# Substitutions in an antibody Fv directed at a Bacillota anti-sigma factor antagonist

Target, the anti-sigma factor antagonist: MDIRSEKVGDVLVVRVSGELDLATAGEFRHRVDADLDRFGSRDVVIDFSELGFLDSSGLGALLGRYRRVAERGGRVAVSGCAPHVRRVLELSGVMRIIACHPSVREAVAAFGGDTSSASGGGVP

Starting Fv: VH: EVQLVESGGGLVQPGGSLRLSCAASGFTYSSLEIHWVRQAPGKGLEWVAYITDDIDLIYYADSVKGRFTISADTSKNTAYLQMNSLRAEDTAVYYCARDFYINGDIYWDFDYWGQGTLVTVSS VL: DIQMTQSPSSLSASVGDRVTITCRASQSIRYNLAWYQQKPGKAPKLLIYSATTLQSGVPSRFSGSRSGTDFTLTISSLQPEDFATYYCQQHLYMPLTFGQGTKVEIK

The two are predicted to dock like this:
């Protein structure tokens, strides 16, 4: 698993490649949490465009990041999900709370369009 | 100690309704993470539904979708399973169970279980 | 859905016997498997998670192993309290599914 992070505007973009599963979920948690703190970002896009595999343990780690971001009034989206990765998100009900976009650009734009006051729309 | 206690089981006619409760205690509370798992008499275990109430994550097994509704009341540390349009095949002991998690990450193994409550659907 | 097939459905054993129970997944689930023990009239109890990791407080006579899609629960020396039904459970993705169970009976 490789993780690369960058800030796009006020949004943390975390690109994940390889596999997010039982063996890699801990590193994913550690790296995303560190980057959230380091960059001070409120909103996060997790880019799965190069992700080849996702299981329930990886999903659990993604949901842990969702909780952490939501506690600080931020939002999480994913982008570029391959069909089998999207299926995992669908079968768990996660798509109800985490939007999946075709690309990072579209995910970031969706956050820009929903920047009403933090008291009015910051927490799901 | 973490403890889960189910209640609300009983005898009901086909097409009837019951509401099960799962009262949780001994948690350090930021969320309820509760699954319902059932076991028909003399049969194995079947996962039914789950809720993570702090983020409104809810999902159902196909066998109960549209008939059962899971919910939670964090102020009472209690999850609920509203069962409507009950069928004979819904007869089972219903367990609530908590999945294991660390730092908010969900591990889909059940480390705590309640004692179970029996639902009998019969004429 | 991922199907979990346990074998045998039941077995008879004596105290001190080495007991093995097999669970086969219908597709690769990697290490996303748990084992539970259930005694009559009781809730299941988690024994092993991540296919091979012993849950805290579980005796070291229990062990889990994986070979491809085949998973094995081993009790190295059966004790009187080990007469129970054992279930495997996959958590690769939803719906979570269990094996049909293996009943371990006193001989």
């Amino acid at each position: 698993m490789d993780i690369r992070s960058e800030k796009v505007g006020d949004v943390l973009v975390v690109r994940v490649s390889g596999e997010l599963d039982l063996a890699t979920a801990g590193e994913f948690r550690h790296r995303v949490d560190a980057d959230l703190d380091r960059f001070g970002s409120r909103d996060v896009v997790i880019d799965f465009s190069e992700l080849g595999f996702l299981d329930s343990s990886g999903l659990g780690a993604l949901l842990g990041r969702y909780r952490r971001v939501a506690e600080r009034g931020g939002r999480v989206a994913v982008s570029g999900c391959a069909p089998h990765v999207r299926r995992v998100l669908e079968l768990s009900g996660v798509m109800r709370i985490i939007a999946c976009h075709p690309s990072v650009r579209e995910a970031v734009a969706a956050f820009g369009g929903d920047t009403s006051s933090a008291s009015g729309g910051g927490v799901p | 100690e973490v403890q889960l206690v189910e209640s609300g089981g009983g005898l009901v006619q086909p097409g009837g309704s019951l509401r099960l409760s799962c009262a949780a205690s001994g948690f350090t509370y930021s969320s309820l993470e509760i699954h319902w798992v059932r076991q028909a008499p003399g049969k194995g275990l079947e996962w039914v539904a789950y809720i993570t109430d702090d983020i409104d994550l809810i999902y159902y097994a196909d066998s109960v979708k549209g008939r059962f509704t899971i919910s939670a009341d964090t102020s009472k540390n209690t999850a609920y399973l509203q069962m409507n349009s009950l069928r004979a095949e819904d007869t089972a002991v219903y367990y609530c169970a908590r999945d294991f998690y660390i730092n908010g990450d969900i591990y889909w193994d059940f480390d705590y279980w309640g004692q179970g409550t029996l639902v009998t659907v019969s004429s | 859905d991922i199907q979990m097939t346990q074998s045998p459905s039941s077995l008879s054993a004596s105290v001190g016997d080495r007991v093995t129970i097999t669970c086969r997944a219908s597709q690769s689930i990697r290490y996303n498997l748990a084992w539970y023990q259930q005694k009559p009239g009781k809730a299941p109890k988690l024994l092993i998670y991540s296919a091979t990791t012993l849950q805290s407080g579980v005796p070291s006579r229990f062990s889990g192993s994986r070979s491809g899609t085949d998973f094995t629960l081993t009790i190295s020396s059966l004790q009187p309290e080990d007469f129970a039904t054992y279930y495997c459970q996959q958590h690769l993705y939803m719906p979570l599914t269990f094996g049909q169970g293996t009943k371990v009976e006193i001989k």

The site is largely helical and includes the target's S56 to R67 and V88 to I97 stretches, along with R29 and loop residues such as E19, D21, F53 and D55. Binder residues are marked HC (heavy chain) or LC (light chain), and unmarked residues belong to the target. Numbering is sequential along each chain. All structures and binding outcomes here come from computation, with nothing measured. Each design is compared with the baseline, the best design up to that point.

## LC H91R

LC H91R, in CDR-L3, is predicted to strengthen binding. The backbone hydrogen bond to S56 persists, while the side-chain bond moves from S56 to S57, perhaps reflecting arginine's longer reach. Elsewhere, HC Y59 gains a bond to the L91 backbone and HC D56 loses its bond to R96, while HC D54 packs against R67 and nears the like-charged E71. This design becomes the baseline.

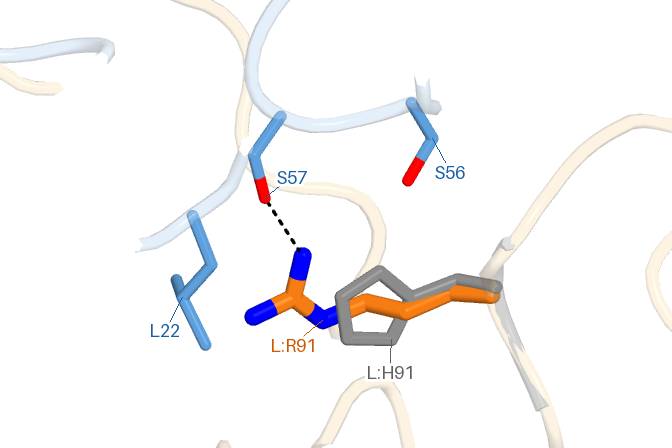
LC H91R beside L22, S56 and S57, with the old side chain gray, the new one orange and target residues blue. Only one of the repeated predictions is pictured each time, with dashes for its possible hydrogen bonds; only those that persist from model to model count as bonds in the text.

## HC E33F

With HC E33F in CDR-H1, predicted affinity rises. The glutamate's salt bridge with R67 disappears, and phenylalanine makes no stable target contact. HC D54 no longer lies close to E71, which may relieve repulsion, but the contacts offer no clear explanation. The substitution is carried forward.

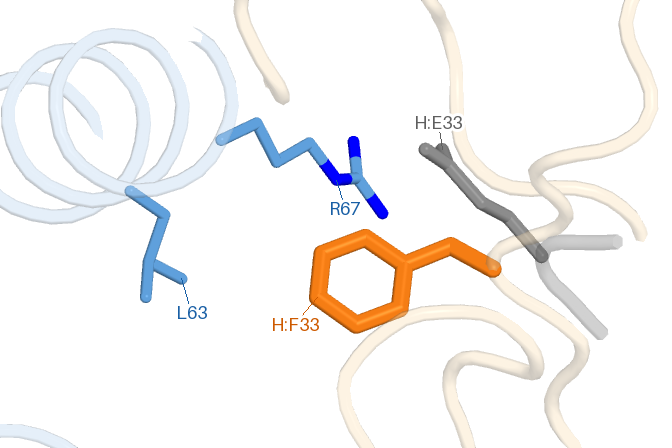
HC E33F with target residues L63 and R67.

## HC Y50R

Predicted affinity falls sharply with HC Y50R in CDR-H2. Arginine, like tyrosine, hydrogen-bonds to the S92 backbone. However, HC I106 and HC W108 lose their packing against L63, and HC W108 loses its bond to S56, although LC N32 and LC Y93 gain some packing. A flexible, charged side chain may support the neighboring residues less well than a ring does. The baseline stands.

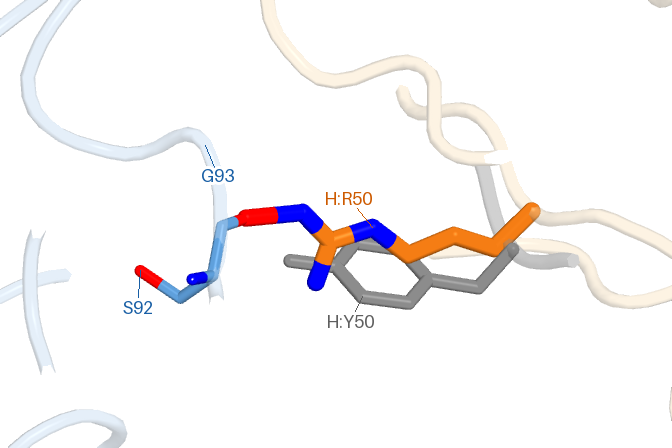
HC Y50R near S92 and G93.

## HC D54V and LC R30K

Combining HC D54V in CDR-H2 with LC R30K in CDR-L1 is predicted to weaken binding. Valine still packs against R67 but cannot form aspartate's salt bridge. Lysine preserves the salt bridges to E19 and D21 and the packing against F53. The lost charge pair is a plausible cause, though neither substitution is tested alone. Neither is kept.

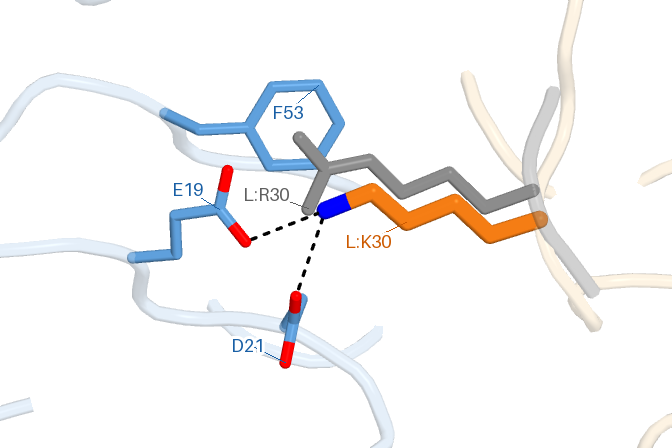
LC R30K with E19, D21 and F53.

## LC R30G

LC R30G reduces predicted binding. Glycine gives up the pairing with E19 and D21 and the contact with F53, and HC W108 loses its packing against L63. New backbone bonds from HC N103 to R65 and from HC I106 to G60 apparently do not compensate for leaving the acidic patch unpaired. The baseline retains arginine.

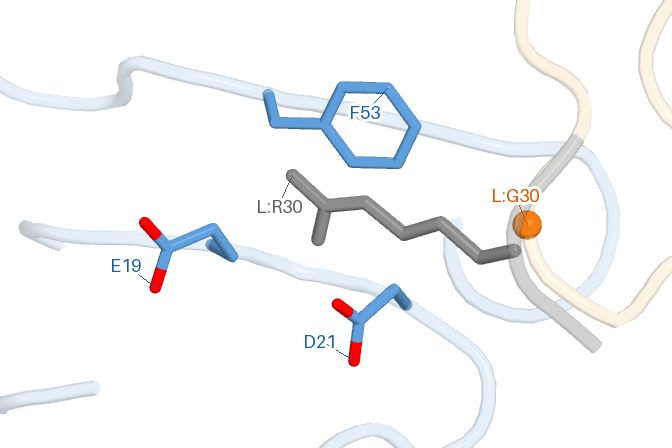
LC R30G opposite E19, D21 and F53.

## HC D105E

Predicted affinity falls with HC D105E in CDR-H3. Aspartate forms salt bridges with R29 and R65 and packs against A61. Glutamate keeps the R29 bridge and the A61 contact and adds packing against R29, but loses R65. The extra methylene probably displaces the carboxylate from a spot where it reaches both arginines. The substitution is dropped.

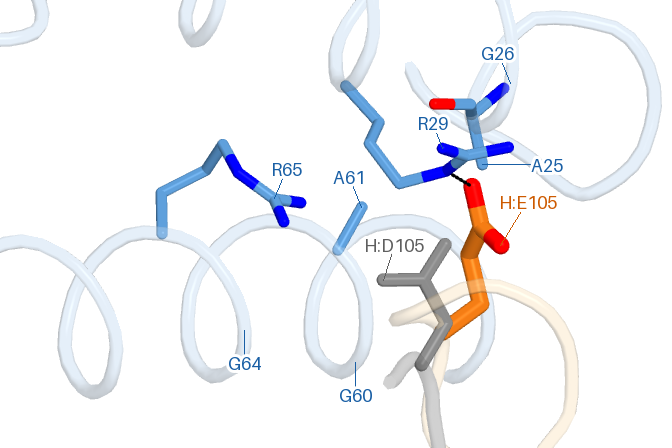
HC D105E among target residues including R29, A61 and R65.

## HC Y101H and LC R30Y

Together, HC Y101H in CDR-H3 and LC R30Y are predicted to weaken binding. HC Y101 only grazes R67, and histidine has no lasting contact. LC Y30 packs against F53 but lacks the charge to pair with E19 and D21. The backbone bonds gained with LC R30G reappear. The outcome fits a need for positive charge at LC position 30, although the histidine may contribute. The baseline stays.

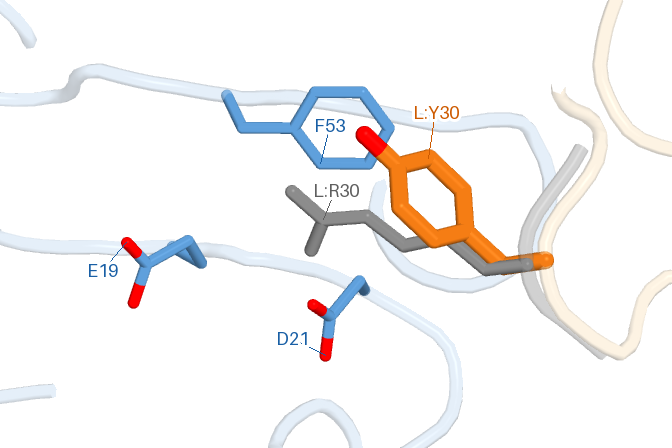
LC R30Y with E19, D21 and F53.

## LC R30K and LC R91K

Predicted binding is essentially unchanged by LC R30K with LC R91K. LC K30 again reproduces arginine's contacts. LC K91 keeps the backbone bond to S56 but loses the bond to S57, while LC L92 gains a backbone bond to S56 and LC M94 loses contact with L91. The lysines appear tolerated as a pair, but are not adopted.

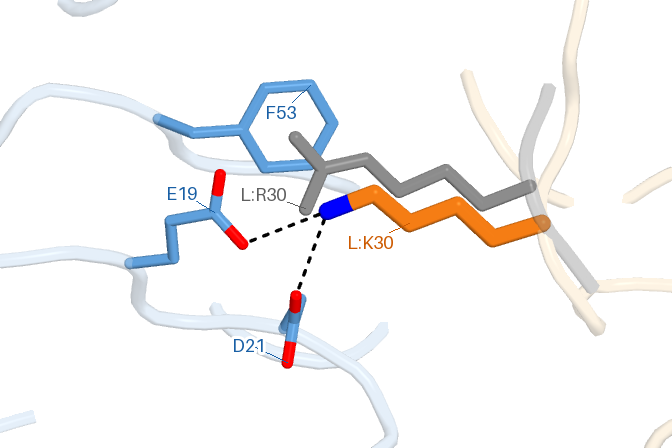
LC R30K near E19, D21 and F53.

## HC I55F and LC M94I

Pairing HC I55F in CDR-H2 with LC M94I in CDR-L3 lowers predicted affinity. HC I55 packs against Y66, R67 and I97, whereas phenylalanine finds no stable contact. LC I94 contacts L91 and S92, as methionine does. The larger ring may fit poorly, but the two effects cannot be separated. Both substitutions are discarded.

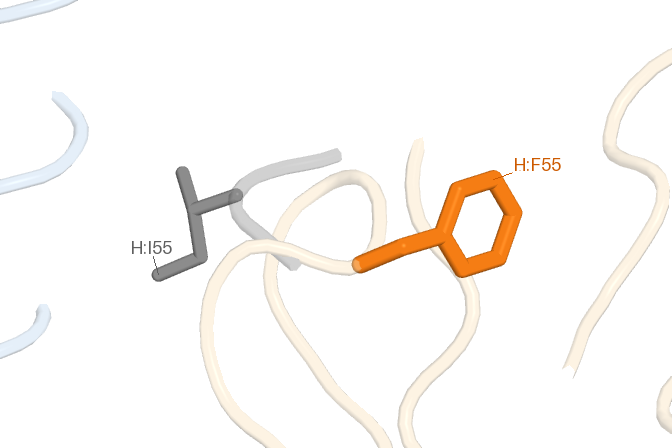
HC I55F, with the old binder overlaid on the new pose and no target residue near enough to draw.

## HC I58Q

HC I58Q, in CDR-H2, leaves predicted affinity about level. Isoleucine has only marginal contact with G93, and glutamine hydrogen-bonds to R96 through its own backbone. That bond needs no particular side chain and brings no evident benefit. Isoleucine stays in the baseline.

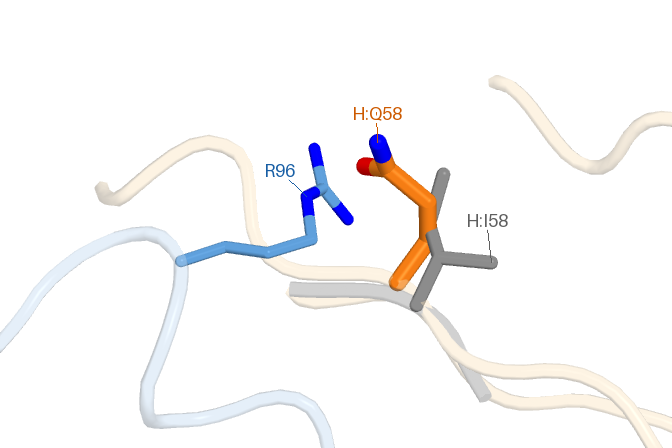
HC I58Q beside R96.

## HC Y50V

Predicted binding is greatly reduced by HC Y50V. Valine cannot make tyrosine's bond to the S92 backbone and has no persistent target contact. LC L92 also loses its backbone bond to S56 and LC M94 its packing against L91, while LC N32 and LC Y93 gain packing. As with arginine, removing the ring seems to unsettle the surrounding interface. Tyrosine is retained.

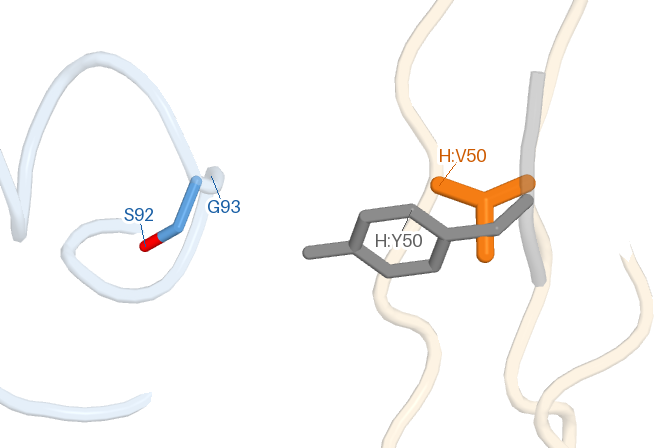
HC Y50V with S92 and G93.

## LC Y31N and LC M94F

With LC Y31N in CDR-L1 and LC M94F, predicted binding is improved. LC position 31 only brushes L22, before and after. LC F94 keeps methionine's packing against S92 but not L91, and HC D56 regains its backbone bond to R96. These shifts do not clearly explain the gain, and neither substitution can be credited alone. Both enter the baseline.

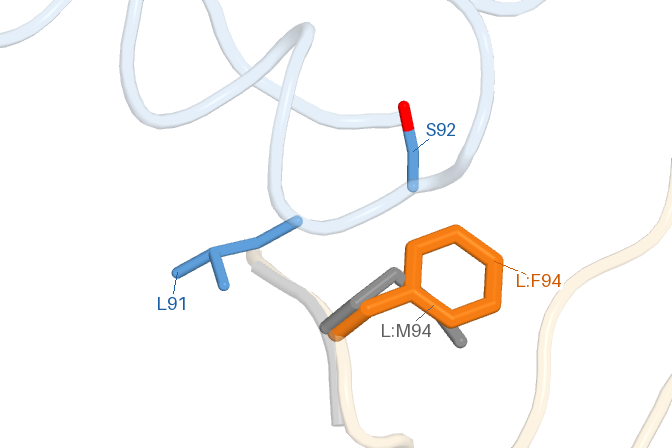
LC M94F next to L91 and S92.

## HC N103G

HC N103G, in CDR-H3, is predicted to weaken binding. Asparagine's packing against R29 gives way to a bond from the glycine backbone. HC Y107 gains packing against L22, but HC D56 loses its backbone bond to R96. The missing side chain or a more flexible loop could account for the decline. The baseline keeps asparagine.

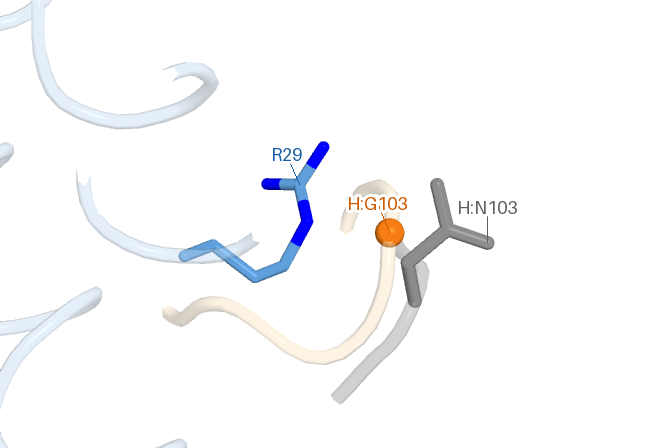
HC N103G beside R29.

## HC Y50K

Predicted affinity falls with HC Y50K. Lysine maintains the bond to the S92 backbone, but packing is lost between HC Y59 and G93 and between HC I106 and G60. With the arginine and valine results, this suggests that a hydrogen bond alone is insufficient and that tyrosine's shape matters. Lysine is not adopted.

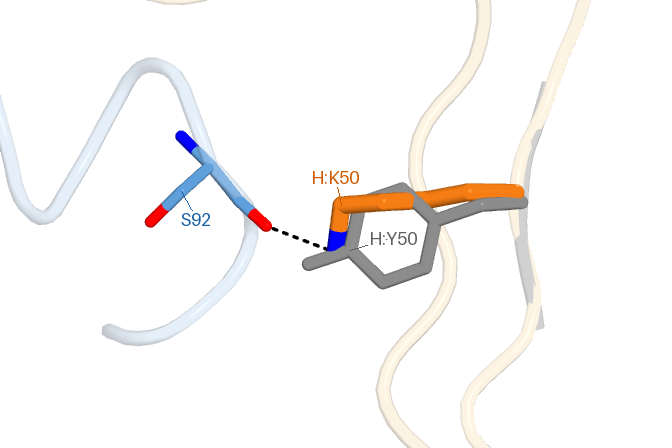
HC Y50K near S92.

## HC L32Y

HC L32Y, in CDR-H1, makes little difference to predicted binding. Neither side chain engages the target consistently, which may explain the tolerance, although HC D54 gains packing against R67. The baseline is unaltered.

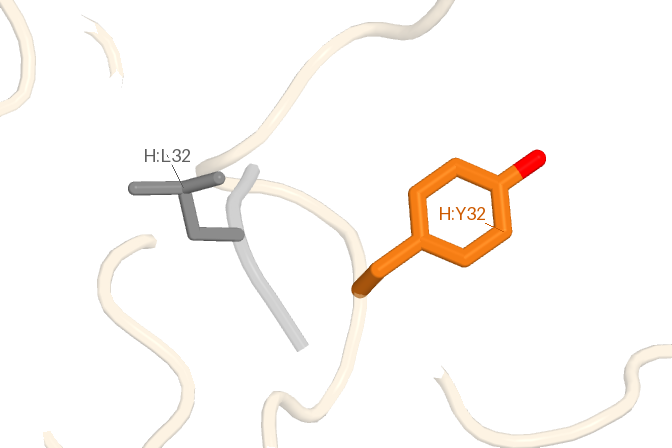
HC L32Y, with the old binder superimposed on the new pose and no target residue within drawing range.

## HC Y59R and HC Y107K

Predicted affinity falls steeply when HC Y59R in CDR-H2 accompanies HC Y107K in CDR-H3. HC Y59 packs against L91, S92 and G93, and HC Y107 lightly touches L22, but neither replacement holds a contact. The pose shifts, and HC D56, HC L57 and HC I106 lose interactions with R96, I97 and G60, respectively. Charged side chains may suit these uncharged surfaces poorly, though their separate effects are unknown. Neither is carried forward.

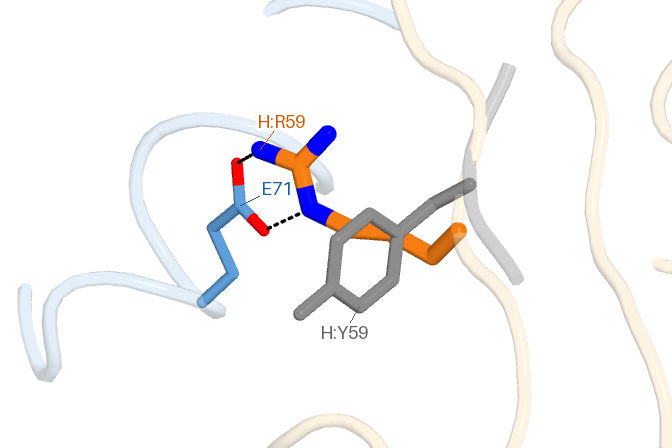
HC Y59R and target residue E71, with the old binder overlaid on the new pose.

## Final design and target preferences

The best design carries HC E33F, LC Y31N, LC H91R and LC M94F. Its predicted binding is greatly improved over the start, and its interface is modelled with confidence.

Final Fv: VH: EVQLVESGGGLVQPGGSLRLSCAASGFTYSSLFIHWVRQAPGKGLEWVAYITDDIDLIYYADSVKGRFTISADTSKNTAYLQMNSLRAEDTAVYYCARDFYINGDIYWDFDYWGQGTLVTVSS VL: DIQMTQSPSSLSASVGDRVTITCRASQSIRNNLAWYQQKPGKAPKLLIYSATTLQSGVPSRFSGSRSGTDFTLTISSLQPEDFATYYCQQRLYFPLTFGQGTKVEIK

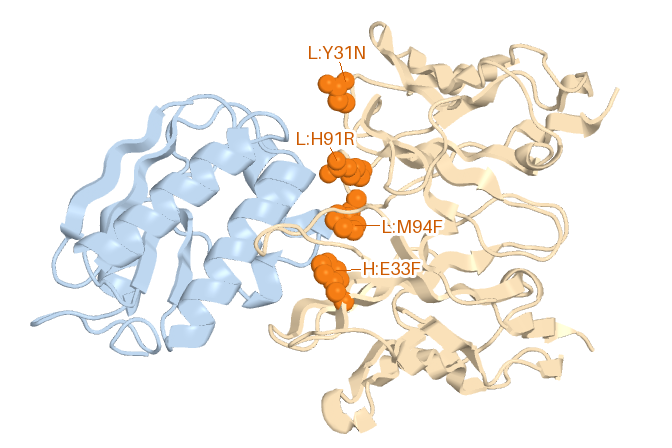
The final complex, with the target pale blue, the binder pale orange and side chains that differ from the start as orange spheres.

The predictions favor matched charges at the charged patches: arginine or possibly lysine at LC position 30 for E19 and D21, and the short HC D105 for R29 and R65, with HC N103 alongside. HC D54 appears useful against R67, whereas HC position 33 fares better as phenylalanine than as glutamate. At S56 and S57, LC R91 is preferred to histidine, and LC N31 with LC F94 is favored as a pair.

On the helices, the predictions favor tyrosine at HC position 50 for the S92 backbone. Nonpolar and aromatic packing comes from HC I55, HC Y59 and the unvaried HC L57, HC I106 and HC W108, which together cover L63, Y66, L91 and I97. The changes to avoid are replacing HC Y50, removing the charge of LC R30, lengthening HC D105, trimming HC N103 to glycine, and making HC Y59 and HC Y107 basic together.